Client: What surface does this nanobody cover on its target, a DUF2283 domain-containing protein from Methanobrevibacter?

Target: MSSGKPLIKNYDYECDALMLKYDGNYDYDYSLELSNDVIVDFDINGIPCAFEFLNASKLFGFDKSSLMNIKKINVSINVTSKLIELSTLIVVLVHNKSVSNRLRNSLANNVNLPELNLAFV

Starting nanobody: EVQLVESGGGVVQPGGSLRLSCVASRISLRHRLMAWYRQTPGNQRDWLATITPSGRTKYADSVKGRFTVSRDNAKNTVYLQMNSLRPEDTALYYCRDLRDDYWGQGTLVTVSS

Consultant: Mostly strands and nearby loops, where acidic side chains mix with tyrosines and hydrophobic residues. Every structure and binding effect here is a computer prediction, not a laboratory measurement. Numbering runs sequentially along each chain, without an antibody scheme. Each mutant is compared with the parent sequence, the best design so far.

Client: Before I order Arg96Tyr, does it hurt binding?

Consultant: Yes, predicted binding suffers badly. The binder's Arg96, in CDR3, forms a salt bridge with target Asp12. Tyrosine lacks the charge for that, and the mutant has no reliable modelled placement.

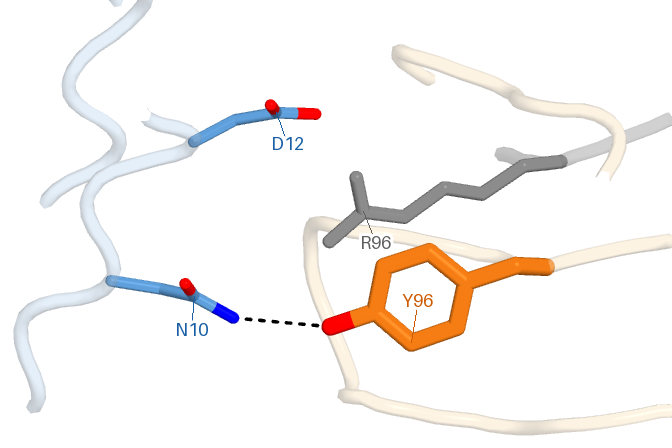
Arg96Tyr near target Asn10 and Asp12, with the old side chain gray, the new one orange and target residues blue. The close-ups each come from a single predicted structure, whose polar contacts are dashed; the description keeps to bonds found in a majority of the models.

Client: So if I introduce His31Leu + Asp100Phe, does binding go down?

Consultant: Yes, it is predicted to drop sharply. In CDR1, His31 rests against target Tyr28 and Tyr30, with backbone hydrogen bonds to Tyr28 and Ser31. In CDR3, Asp100 pairs with target Lys21 and hydrogen-bonds to Tyr26, which phenylalanine's side chain cannot do. The new arrangement is uncertain, and neither mutation can be blamed alone.

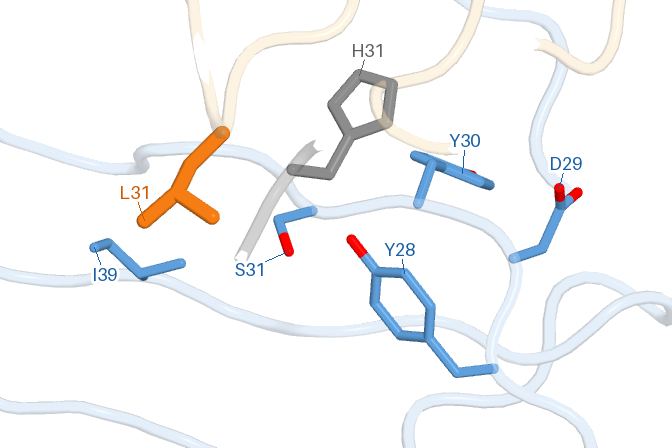
His31Leu near target Tyr28, Tyr30 and Ser31.

Client: True or false: Leu29Ile would cost some binding.

Consultant: True, computed binding is lost. This CDR1 leucine has no lasting target contact, yet the mutant cannot be placed with confidence. The contacts don't explain it.

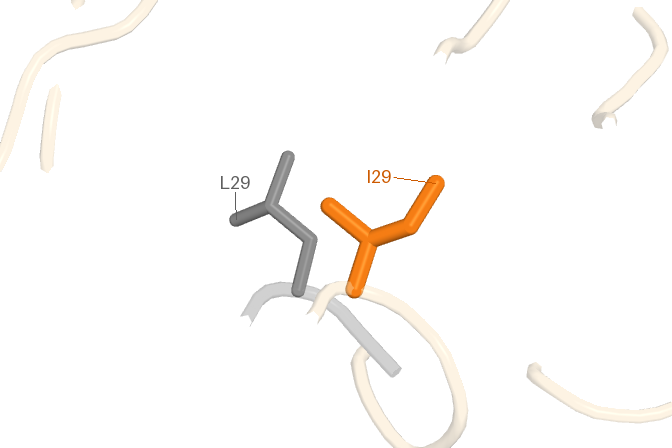
Leu29Ile, with no target residue close enough to draw.

Client: What does Pro53His + Ser54Thr do to affinity?

Consultant: Greatly reduces it, by prediction. In CDR2, Pro53 grazes target Ser31, Glu33 and Ile39, while Ser54 hydrogen-bonds to Glu33 through both backbone and side chain. The larger replacements may crowd this spot, though no dependable complex emerges.

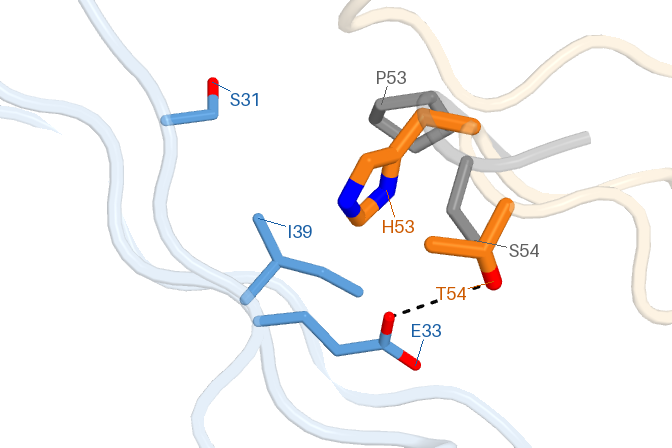
Pro53His + Ser54Thr near target Ser31, Glu33 and Ile39.

Client: Predict the direction in which Arg96Leu shifts affinity.

Consultant: Downward; expected affinity drops. Leucine gives up the salt bridge to target Asp12 and holds nothing steadily. Binder Leu98 gains contact with target Cys15, but binder Asp100 loses its bond to Tyr26. With both uncharged replacements faring worse, position 96 probably needs its charge.

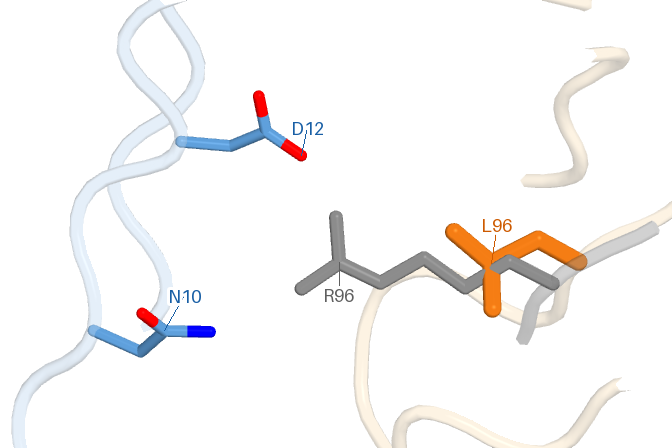
Arg96Leu near target Asn10 and Asp12.

Client: Before I order Leu33His, does it hurt binding?

Consultant: Yes, modelled binding suffers severely. Leu33, in CDR1, lies against target Met19 and Leu54. Polar histidine presumably suits that greasy patch poorly, and the mutant's position is unresolved.

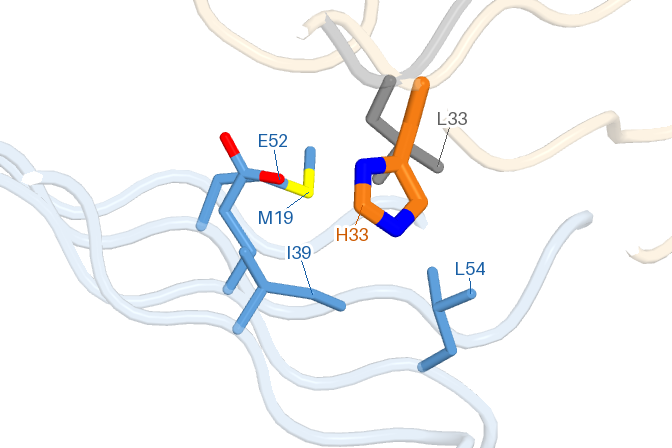
Leu33His near target Met19, Ile39, Glu52 and Leu54.

Client: If I introduce Arg99Trp + Asp100Leu, does binding go down?

Consultant: Yes, predicted binding drops. In CDR3, Arg99 contacts target Tyr28 and Glu52 and forms a salt bridge with Asp41. Tryptophan instead leans on target Met19 and Glu52, while Leu100 loses the links to Lys21 and Tyr26. The binder shifts, and its Arg96 parts from target Asp12. Hydrophobic contact apparently fails to repay the lost charge pairs.

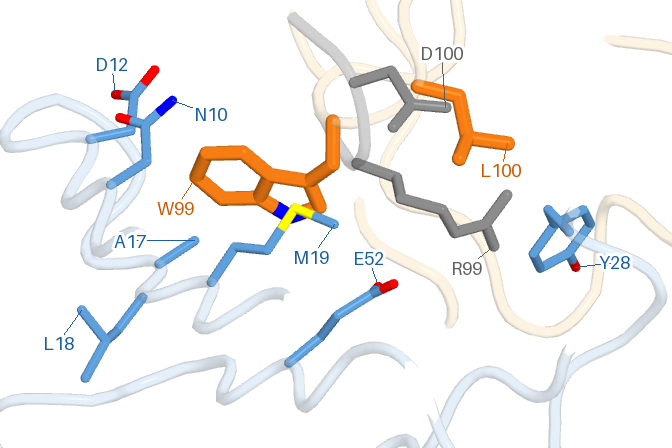
Arg99Trp + Asp100Leu with target Asp12, Met19, Tyr28 and Glu52.

Client: True or false: Thr52Ala + Pro53Arg would cost some binding.

Consultant: True, the predicted loss is large. Both CDR2 residues touch the target only lightly, Thr52 at Glu33 and Leu54. Arginine might seem a partner for Glu33, but no trustworthy placement results. Its bulk, the lost proline rigidity or the missing threonine hydroxyl could be responsible.

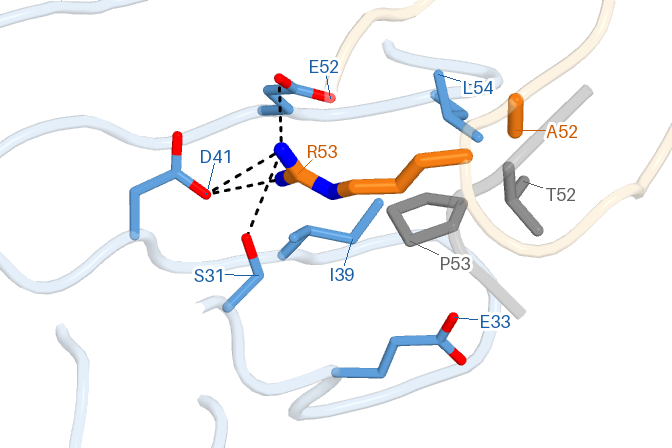
Thr52Ala + Pro53Arg near target Ser31, Glu33, Ile39 and Leu54.

Client: What does Arg99Phe do to affinity?

Consultant: Reduces it steeply in the model, leaving the complex ill defined. Phenylalanine cannot keep the salt bridge to target Asp41, and a bulky ring may fit poorly beside that acid and Glu52.

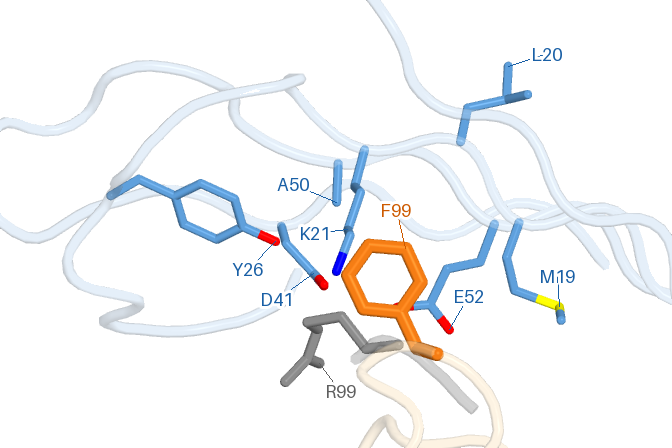
Arg99Phe near target Met19, Asp41 and Glu52.

Client: Predict which way Arg30Asn shifts affinity.

Consultant: Upward; expected affinity rises. Either residue at this CDR1 position merely brushes target Tyr28, so the effect may be indirect. Binder Arg32 now settles against target Tyr28 and binder Pro53 against Ser31, while binder His31 stops packing against Tyr28 and Tyr30. This mutant becomes the parent sequence.

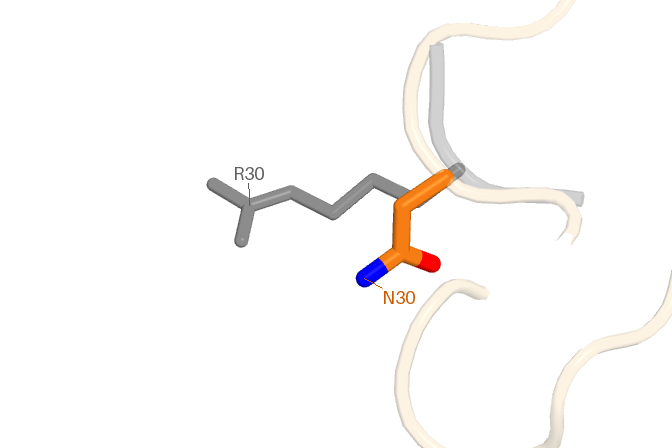
Arg30Asn, with no target residue close enough to draw.

Client: Before I order Arg32Leu + Asp100Tyr, does it hurt binding?

Consultant: Yes, computed binding suffers greatly. Leu32 loses arginine's contact with target Tyr28, and Tyr100 only skims Tyr26 and Tyr28, giving up the Lys21 salt bridge and Tyr26 hydrogen bond. The binder's framework Trp47 also loses its backbone bond to target Glu14, and Pro53 loosens. New contacts from binder Lys58 and Arg99 apparently don't compensate.

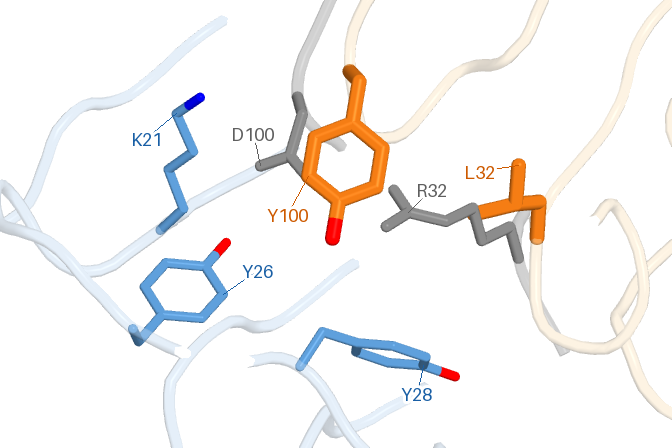
Arg32Leu + Asp100Tyr near target Lys21, Tyr26 and Tyr28.

Client: So if I introduce Pro53Ser, does binding go down?

Consultant: Yes, predicted binding plunges, with no convincing placement. The parent's Pro53 nestles against target Ser31 and Ile39. Serine is small, so crowding is unlikely; the ring's packing or stiffness probably matters.

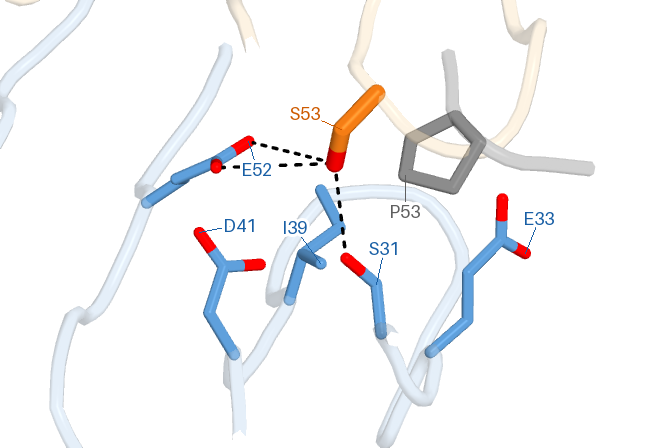
Pro53Ser near target Ser31, Glu33 and Ile39.

Client: True or false: His31Val + Arg99Pro would cost some binding.

Consultant: False; it gains predicted binding. Val31 packs against target Tyr30 and Ser31, keeping the backbone bond to Ser31 but not Tyr28. Pro99 retains only the contact with target Glu52, so arginine's salt bridge is dispensable here. Binder Ile27 now meets target Tyr28, Pro53 meets Glu33, and Asp100 adds a backbone bond to Lys21. Compact residues may let the loops seat better, but neither mutation earns sole credit. Both join the parent sequence.

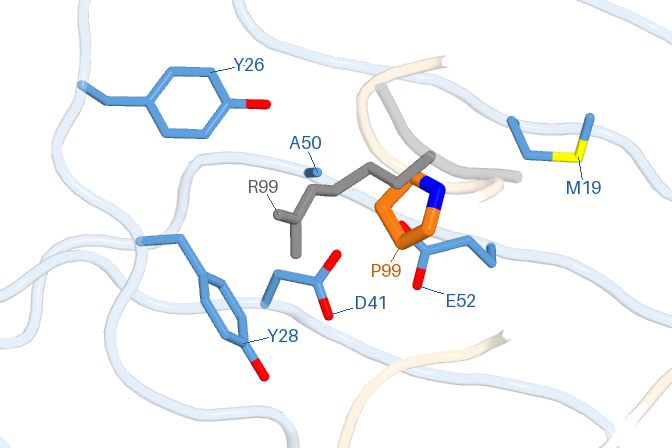
Arg99Pro near target Tyr28, Asp41 and Glu52.

Client: What does Pro53Ser do to affinity in this new parent sequence?

Consultant: Again, the predicted reduction is large. Proline now fits against target Ser31, Glu33 and Ile39, and with serine the binder's location is once more uncertain.

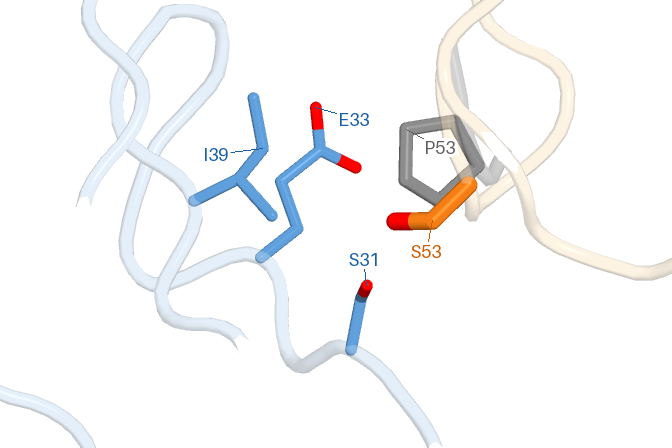
Pro53Ser beside target Ser31, Glu33 and Ile39.

Client: Predict the direction for Leu33Phe.

Consultant: Downward; expected affinity drops heavily. Binder Leu33 now sits against target Ile39, Glu52 and Leu54. Phenylalanine is hydrophobic too, yet like histidine gives no reliable complex, suggesting that shape matters and flat rings fit poorly.

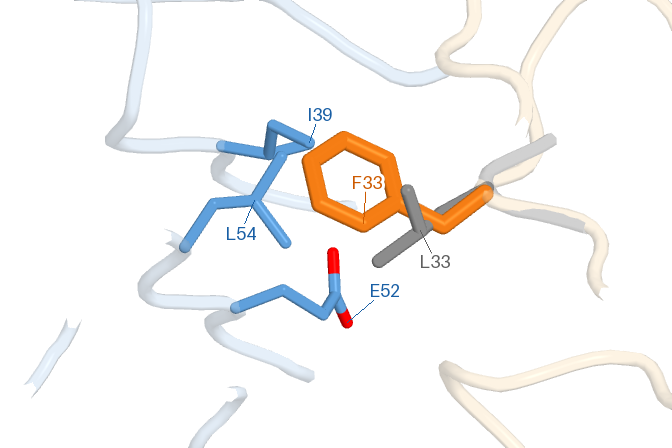
Leu33Phe laid onto the parent's pose, near target Ile39, Glu52 and Leu54.

Client: Before I order Val31Ser, does it hurt binding?

Consultant: No, it is predicted to help. Serine trades valine's packing for side-chain hydrogen bonds to target Tyr28 and the backbone of target Ser31, while its own backbone bonds to both residues. Binder Arg32 also gains a salt bridge with target Asp41. A small hydroxyl seems well suited to this strand's polar groups, and the mutation is kept.

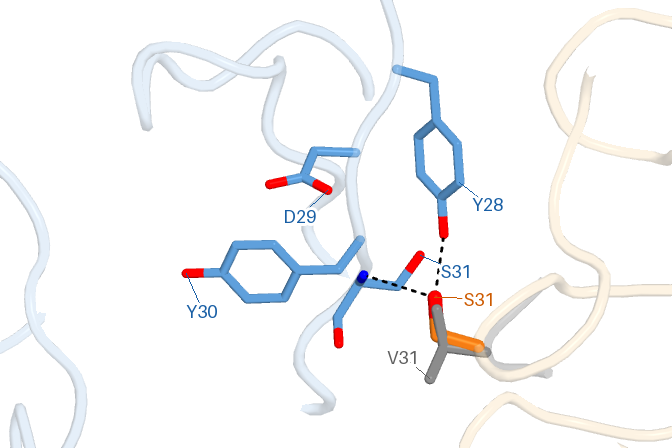
Val31Ser near target Tyr28, Asp29, Tyr30 and Ser31.

Client: Which design is best overall?

Consultant: The one carrying Arg30Asn + His31Ser + Arg99Pro. It is predicted to bind far better than the start, with a confidently modelled interface.

Final nanobody: EVQLVESGGGVVQPGGSLRLSCVASRISLNSRLMAWYRQTPGNQRDWLATITPSGRTKYADSVKGRFTVSRDNAKNTVYLQMNSLRPEDTALYYCRDLPDDYWGQGTLVTVSS

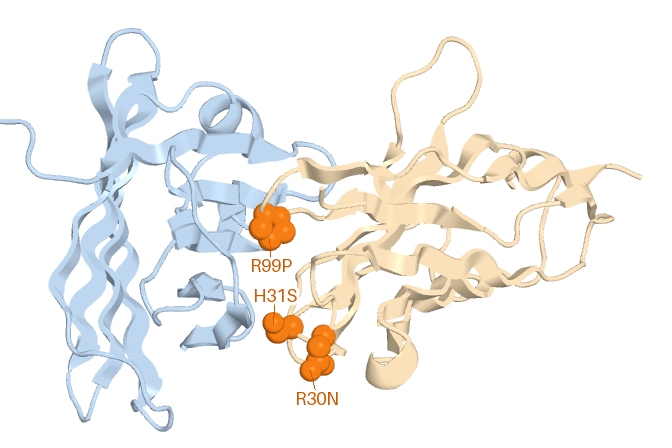
The final complex, with the target pale blue, the binder pale orange and side chains that differ from the start as orange spheres.

Client: So what does this target want from a binder?

Consultant: The predictions favor matched charges: binder Arg96 with target Asp12, Asp100 with Lys21, and Arg32 with Asp41. They favor leucine at binder position 33 against target Ile39 and Leu54, proline at 53, and a small hydrogen-bonding residue at 31. Asparagine is preferred to arginine at 30, and proline works at 99, though it was never introduced alone.

Binder Thr52, Ser54 and Arg56 hold target Glu33, while framework Tyr37 and Trp47 engage target Asp12 and Glu14, although no mutant isolates their contributions. The predictions argue against aromatic rings at 33 or 99, replacing Pro53 or swapping Leu29 for isoleucine, and removing the charge at 96. Hydrophobic residues at 100 also look unfavorable, though that evidence comes only from double mutants.